# Varying a minibinder against transcription elongation factor GreB

The target is bacterial transcription elongation factor GreB: MKRSNYITRAGYERLDRELKYLWKDERPKVTKAVSEAAALGDRSENAEYIYGKKRLREIDRRVRFLNKRLEDLQIVYPEKQQEGKVFFGAWVKLIDEDDKEFTYRLVGVDEWDVKKGEISIDSPVARALIGKQVDDEVVVKTPEGERYLEVVEIWYK

The starting minibinder is: SPEEQYDEDLEDIATAMANKAAYILLEGLEGKAAEVFQELKDELKGEYPDEVVDDAFDRVLNR

Structure prediction before any mutation:
Amino acid sequence: MKRSNYITRAGYERLDRELKYLWKDERPKVTKAVSEAAALGDRSENAEYIYGKKRLREIDRRVRFLNKRLEDLQIVYPEKQQEGKVFFGAWVKLIDEDDKEFTYRLVGVDEWDVKKGEISIDSPVARALIGKQVDDEVVVKTPEGERYLEVVEIWYK
Amino acid sequence: SPEEQYDEDLEDIATAMANKAAYILLEGLEGKAAEVFQELKDELKGEYPDEVVDDAFDRVLNR
Repeated sequence: MKRSNYITRAGYERLDRELKYLWKDERPKVTKAVSEAAALGDRSENAEYIYGKKRLREIDRRVRFLNKRLEDLQIVYPEKQQEGKVFFGAWVKLIDEDDKEFTYRLVGVDEWDVKKGEISIDSPVARALIGKQVDDEVVVKTPEGERYLEVVEIWYK
Repeated sequence: SPEEQYDEDLEDIATAMANKAAYILLEGLEGKAAEVFQELKDELKGEYPDEVVDDAFDRVLNR
């Protein structure tokens, strides 16, 4: 499945800070710790050595991902022409058939956080919302069947 | 290549997590998000290597 390369500025900056932290700070520290553990002779199988080697593999995979991804990502900024319609970066308030209200923010696949009410722009829910206006009906497929929602409010920060 | 397969698996898992997050919010399950994601993680380990599932979940849940 193809994924979008859209991201918020805040999301991009967080990924950039993570890359710099991993490469300039954490990786050198873990590398040194692994080297010191290895120098303890037959201690190459001790917990510090084993954990450190595992962490280095994790760091290297993450650094490779971030280097490639940050080159491909496109920061999307709010524009006045987006007002009144759901696009990337929108906050959307919805209501269901039982009058229960929901609020989502549509953000990039690399930055969503469920605790903040954020969903990926690539998700089926977000895809059903793109281009909608206040009062539009939205049908979303869930594991339990189809859900009917209505757009109540759209805003951009 | 094995690296390309790993990255493809990460994307598949991230997609499943993103869809689940939208479901959590739709159903008002925020208070059970950790339990719901753990169940998804266990299910995905039946389909993907443990290492790539662990990596994908660490990247998202430690944001």

All structures here are models, and the effects on binding are estimates that no experiment has tested.

## Trial 1: Phe37Tyr/Glu51Phe

The binder's Phe37, in helix 2, rests against GreB's Trp112, while its Glu51, in helix 3, forms a salt bridge with GreB's Arg61. What do a hydroxyl and another ring do?

Result: Predicted binding is about the same, so the starting design remains the baseline. Tyr37 only grazes the target's Trp112 and Val114. Phe51 lies against Arg61, perhaps offsetting the lost salt bridge.

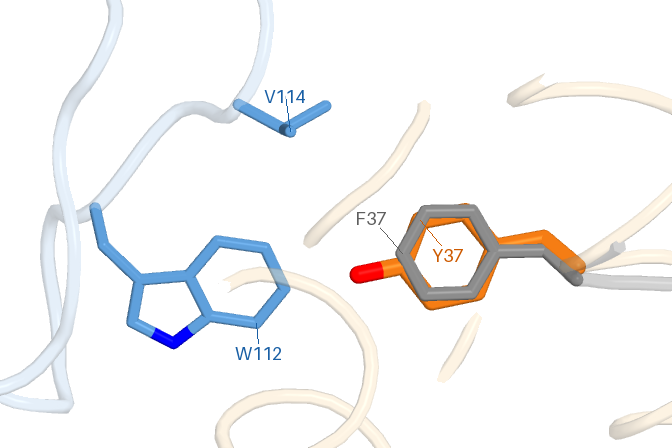
Phe37Tyr, with the old side chain gray, the new one orange, and GreB's Trp112 and Val114 blue. Here and below, any dashes link polar atoms that lie close in one sampled model; some don't hold up in repeat predictions, and the text doesn't count them.

## Trial 2: Tyr6Asp/Glu27Trp

In binder helix 1, Tyr6 touches GreB's Arg61, and Glu27 pairs with GreB's Arg147 near the like-charged Glu144. What if ring and acid trade places?

Result: The ranking holds steady, and the baseline stays. Asp6 forms a salt bridge with Arg61, and Trp27 contacts the target's Thr142 and Arg147. Gains and losses may cancel.

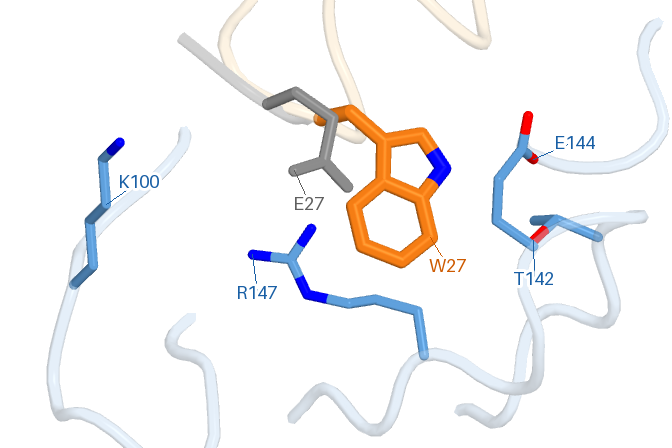
Glu27Trp beside GreB's Thr142, Glu144 and Arg147.

## Trial 3: Leu25Gly/Val60Ser

The binder's Leu25, in helix 1, nestles against GreB's Tyr104, Val114 and Gly117; its Val60, in helix 3, meets GreB's Trp112. How do smaller residues fare?

Result: The variant is predicted to bind worse and is dropped. Ser60 still reaches Trp112, but Gly25 makes little contact. Lost nonpolar packing and glycine's flexibility are plausible causes, though neither substitution is isolated.

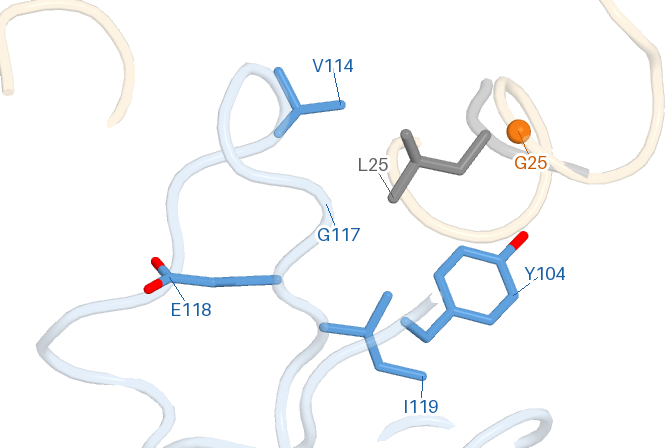
Leu25Gly with GreB's Tyr104, Val114 and Gly117.

## Trial 4: Leu26Asp/Val60Ile

Leu26, in binder helix 1, contacts GreB's Phe102, Arg147 and Leu149. What happens if it becomes an acid while the binder's Val60 grows beside GreB's Trp112?

Result: The pair is expected to reduce affinity sharply and is discarded. Ile60 keeps its contact, and Asp26 gains a hydrogen bond to the target's Tyr104 and a salt bridge to Arg147. These probably cannot repay stripping water from a charge in largely nonpolar surroundings.

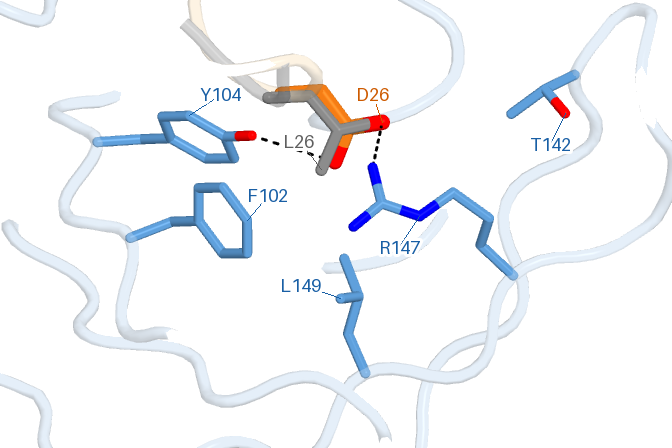
Leu26Asp among GreB's Phe102, Tyr104, Arg147 and Leu149.

## Trial 5: Glu11Met

Glu11, in binder helix 1, lies against GreB's Arg3. How does a flexible, nonpolar side chain compare?

Result: Glu11Met is expected to enhance affinity and joins the baseline. Met11 keeps Arg3 and adds the target's Phe65 and Arg69, while the binder's Asp7 and Leu10 also reach Phe65. Methionine likely suits that aromatic ring better than a carboxylate does.

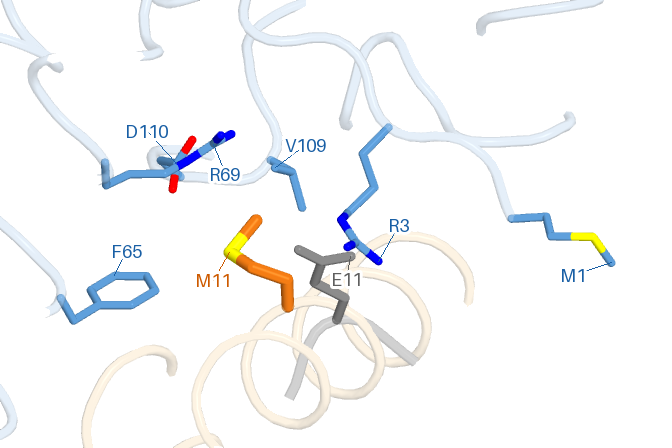
Glu11Met near GreB's Arg3, Phe65 and Arg69.

## Trial 6: Gly46Lys

Gly46, in binder helix 2, has no lasting contact with GreB. Does a lysine matter here?

Result: Expected affinity is essentially unchanged, and the baseline stays. Lys46 likewise finds no stable partner, which probably explains the tie.

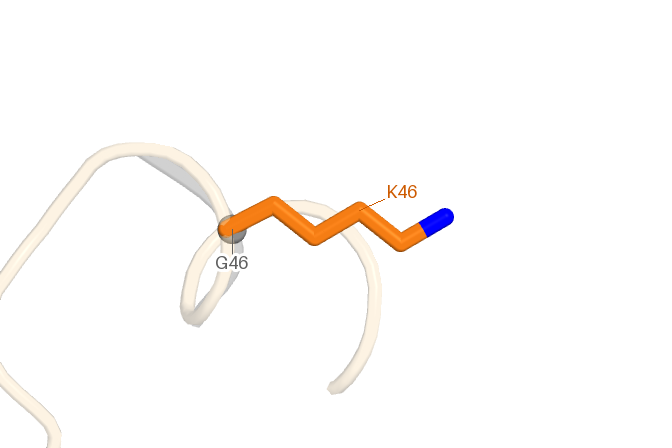
Gly46Lys, with no GreB residue close enough to draw.

## Trial 7: Glu27Tyr/Glu51Ile

The binder's Glu27 and Glu51 form salt bridges with GreB's Arg147 and Arg61, respectively. What follows from removing both charges?

Result: The variant ranks level with the baseline and is set aside. Tyr27 hydrogen-bonds to the target's Thr142 and leans on Arg147, while Ile51 only brushes Arg61. Neither salt bridge appears essential.

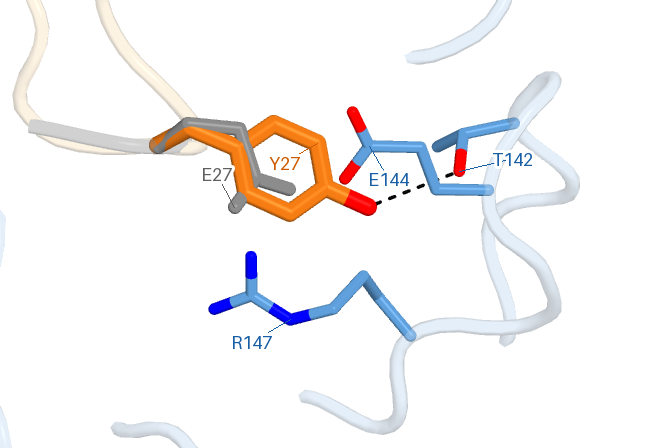
Glu27Tyr with GreB's Thr142, Glu144 and Arg147.

## Trial 8: Glu27Arg

The binder's Glu27 pairs with GreB's Arg147. What does reversing its charge do?

Result: The design is predicted to bind about as well, and Glu27 stays. Arg27 pairs with the target's Glu144 instead, suggesting that either charge can find a partner here.

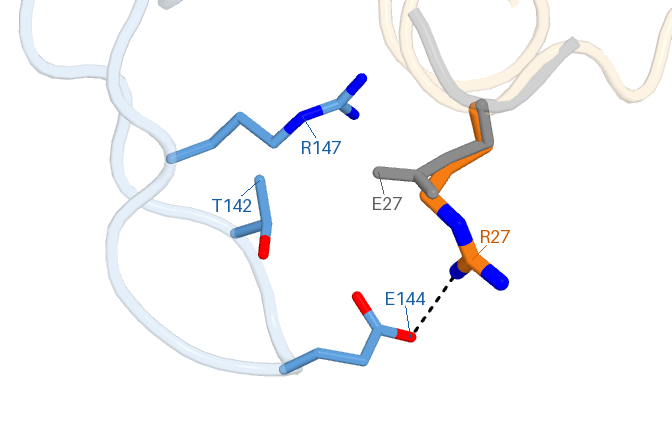
Glu27Arg near GreB's Glu144 and Arg147.

## Trial 9: Leu10Tyr/Ala21Gly

In binder helix 1, Leu10 touches GreB's Phe65, and Ala21 touches GreB's Trp112. What if the first grows and the second shrinks?

Result: This design is superior by the score, and both substitutions carry forward. Tyr10 stays against Phe65, Gly21 scarcely reaches Trp112, and the binder's Thr15 now meets GreB's Arg3. Packing between aromatic rings may help, but the contacts do not settle which substitution matters.

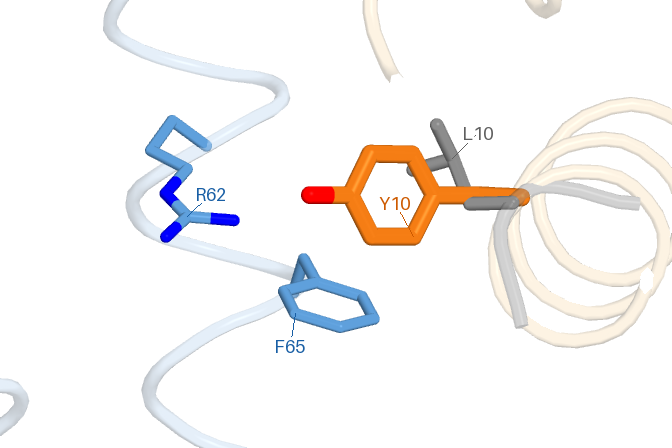
Leu10Tyr beside GreB's Arg62 and Phe65.

## Trial 10: Arg59Ile

Arg59, in binder helix 3, pairs with GreB's Glu18 but presses against GreB's like-charged Arg62. How does an uncharged residue fare?

Result: Predicted binding hardly moves, leaving the baseline in place. Ile59 still touches Arg62; losing an attraction and a repulsion together may balance out.

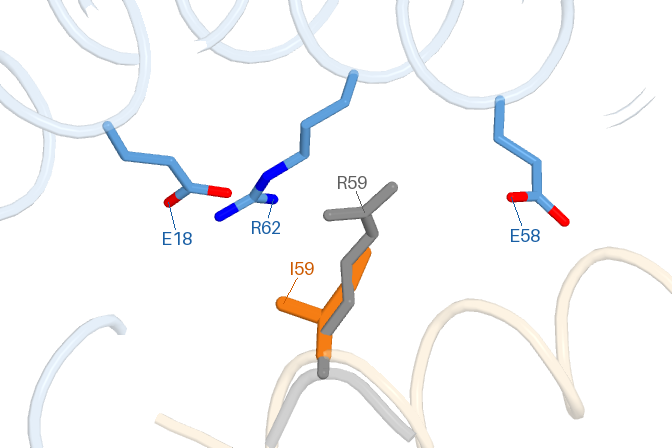
Arg59Ile with GreB's Glu18, Glu58 and Arg62.

## Trial 11: Ala14Ile/Ala18Val

In binder helix 1, Ala14 skims GreB's Val109 and Trp112, and Ala18 sits against that same tryptophan. What does extra bulk do?

Result: The variant ranks far lower and is dropped. Ile14 makes little contact, while Val18 meets the target's Trp112, Ser120 and Ser123. Farther along, the binder's Glu8 loses its salt bridge to GreB's Arg3. The branched side chains may crowd a close fit and shift the helix.

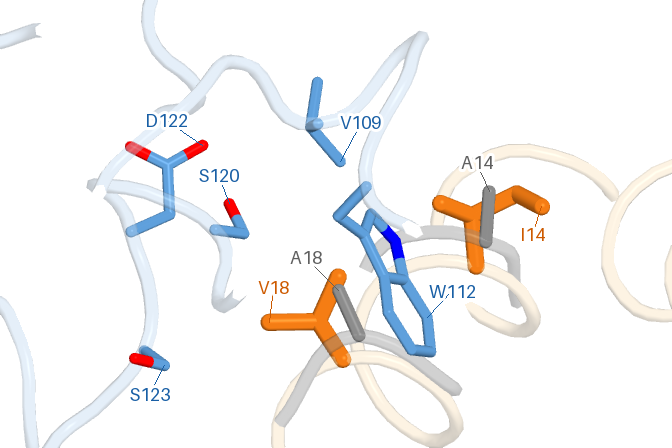
Ala14Ile/Ala18Val near GreB's Val109, Trp112, Ser120 and Ser123.

## Trial 12: Tyr10Phe/Arg59Leu

The binder's Tyr10 contacts GreB's Phe65, and its Arg59 contacts GreB's Glu18 and Arg62. Do their polar groups count?

Result: The two designs are comparable by the score, so the baseline stands. Phe10 keeps Phe65 and Leu59 keeps Arg62, suggesting that the tyrosine hydroxyl is dispensable.

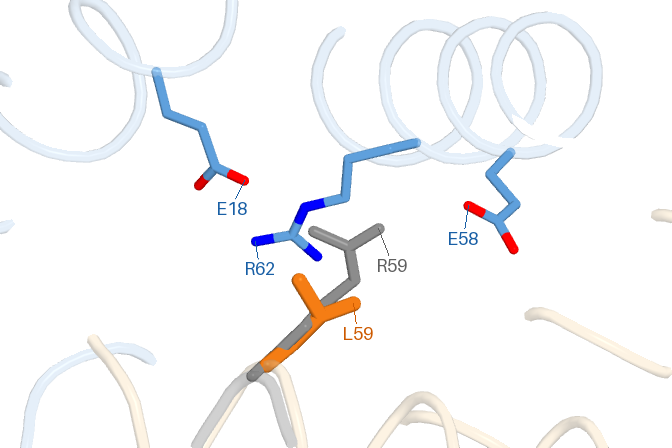
Arg59Leu beside GreB's Glu18, Glu58 and Arg62.

## Trial 13: Asp12Arg

Asp12, in binder helix 1, forms a salt bridge with GreB's Arg3. What if it turns positive?

Result: Little change in affinity is expected, and Asp12 stays. Arg12 hardly reaches Arg3, so the bridge seems to contribute little.

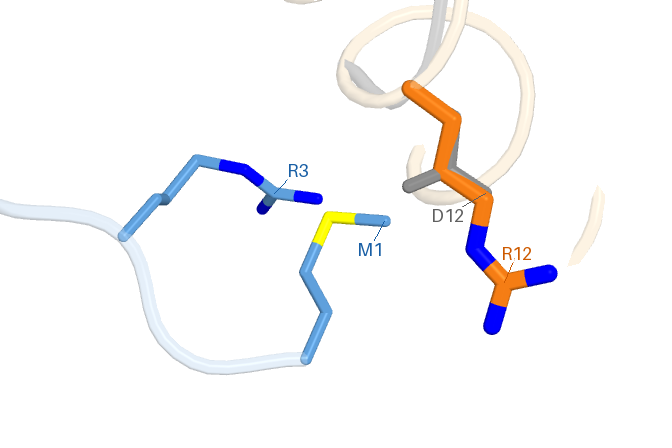
Asp12Arg with GreB's Met1 and Arg3.

## Trial 14: Ala18Asp/Leu26Asp

The binder's Ala18 adjoins GreB's Trp112. Its Leu26 touches GreB's Arg147 and Leu149, with backbone hydrogen bonds to Tyr104 and Arg147. How do two aspartates fare?

Result: This is expected to be a much weaker binder and is discarded. Asp18 hydrogen-bonds to the target's Trp112 and Ser120, and Asp26 pairs with Arg147, but neighboring contacts with GreB's Pro124, Val125 and Thr142 disappear. As in trial 4, burying charge probably costs more than the new bonds return.

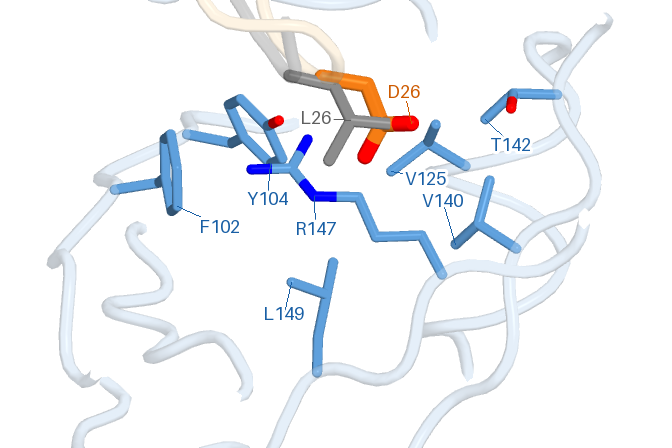
Leu26Asp among GreB's Tyr104, Val125, Arg147 and Leu149.

## Trial 15: Asp7Tyr/Arg59Ile

Asp7, in binder helix 1, touches GreB's Phe65. What does a tyrosine do there, combined with isoleucine replacing the binder's Arg59 beside GreB's Glu18 and Arg62?

Result: The design is predicted to bind better and becomes the baseline. Tyr7 lies against the target's Phe65, Lys68 and Arg69 and hydrogen-bonds to Arg69 and Asp72; Ile59 keeps Arg62. Since Arg59Ile alone is neutral in trial 10, the ring's broader contact likely supplies the gain.

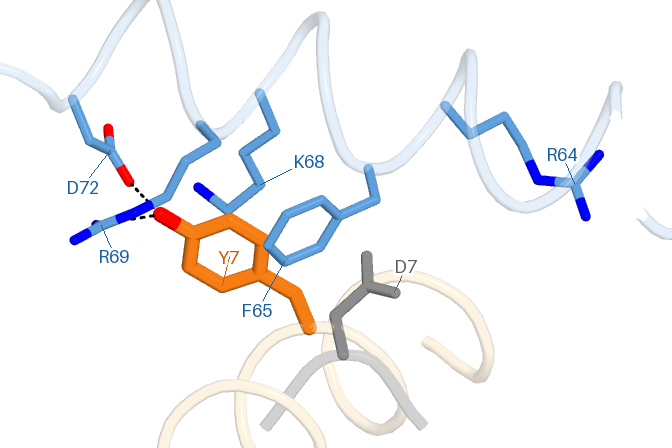
Asp7Tyr with GreB's Phe65, Lys68, Arg69 and Asp72.

## Trial 16: Asp12Tyr

The binder's Asp12 still pairs with GreB's Arg3. How does the same exchange of acid for ring play out here?

Result: The ranking is much the same, and the baseline holds. Tyr12 trades the salt bridge for contact with the target's Met1, again suggesting a tolerant position.

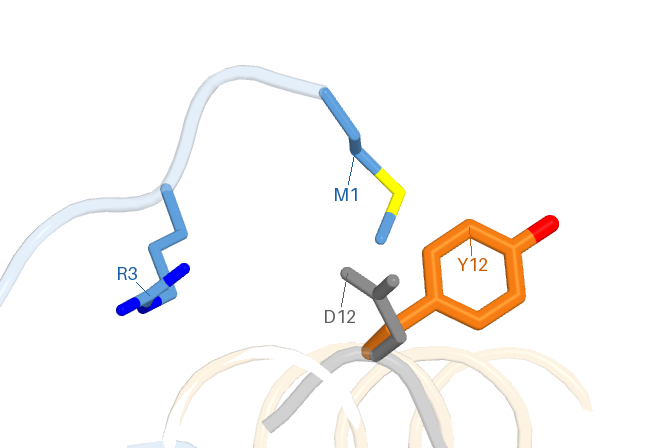
Asp12Tyr near GreB's Met1 and Arg3.

## Trial 17: Tyr7Phe/Glu27Gln

The binder's Tyr7 hydrogen-bonds to GreB's Arg69 and Asp72, and its Glu27 pairs with GreB's Arg147. What happens without the hydroxyl and the charge?

Result: Predicted affinity stays similar, and neither substitution is kept. Phe7 loses the hydrogen bonds but retains the ring's packing, which is probably what counts. Gln27 hydrogen-bonds to the target's Glu144 and Arg147.

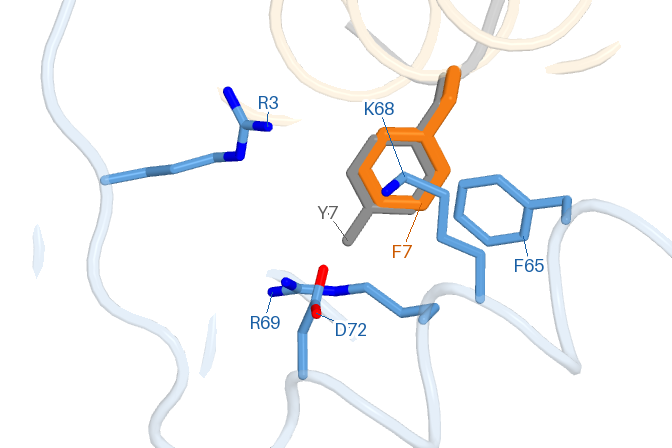
Tyr7Phe beside GreB's Phe65, Lys68, Arg69 and Asp72.

## Trial 18: Met11Asp/Leu25Gly

The binder's Met11 contacts GreB's Arg3, Phe65 and Arg69; its Leu25 contacts GreB's Tyr104, Val114 and Gly117. How do an acid and a glycine compare?

Result: The variant is far inferior by the score and is dropped. Asp11 forms a salt bridge with Arg3 but loses Phe65 and Arg69, and Gly25 makes only glancing contact. Both losses of packing may contribute, consistent with trials 3 and 5.

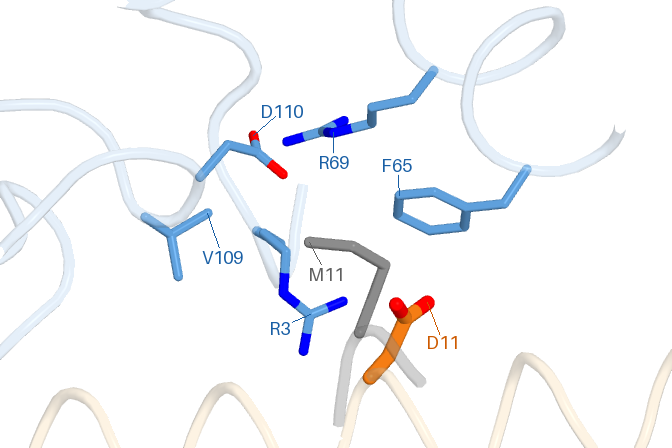
Met11Asp with GreB's Arg3, Phe65 and Arg69.

## What GreB wants from a binder

The best design comes from trial 15, carries Asp7Tyr/Leu10Tyr/Glu11Met/Ala21Gly/Arg59Ile, and is predicted to bind far better than the start: SPEEQYYEDYMDIATAMANKGAYILLEGLEGKAAEVFQELKDELKGEYPDEVVDDAFDIVLNR

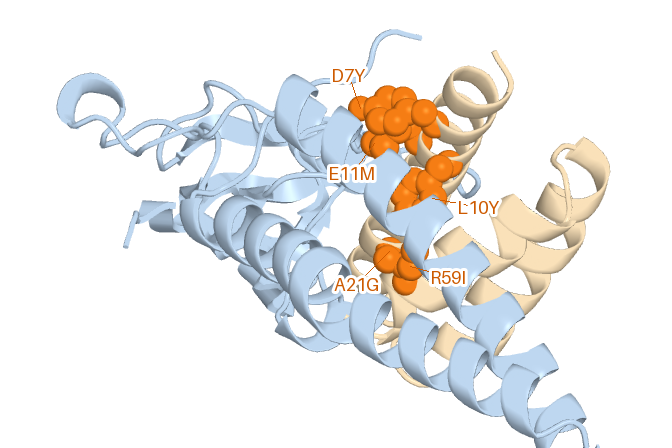
The final complex, with GreB pale blue, the binder pale orange, and side chains that differ from the start as orange spheres.

The predictions favor a binder whose first helix covers two largely nonpolar patches. Around GreB's Phe65, they favor an aromatic ring at binder position 7, methionine at 11, and possibly another ring at 10. Across GreB's Trp112 and Tyr104, they favor small residues at binder positions 14 and 18 and leucines at 25 and 26, although that evidence comes from paired substitutions.

Binder positions 12, 27, 51 and 59 accept varied chemistry with little predicted effect. The changes to avoid appear to be added bulk at 14 and 18 together, glycine at 25, and acids at 11, 18 or 26, even when they offer a new hydrogen bond or salt bridge.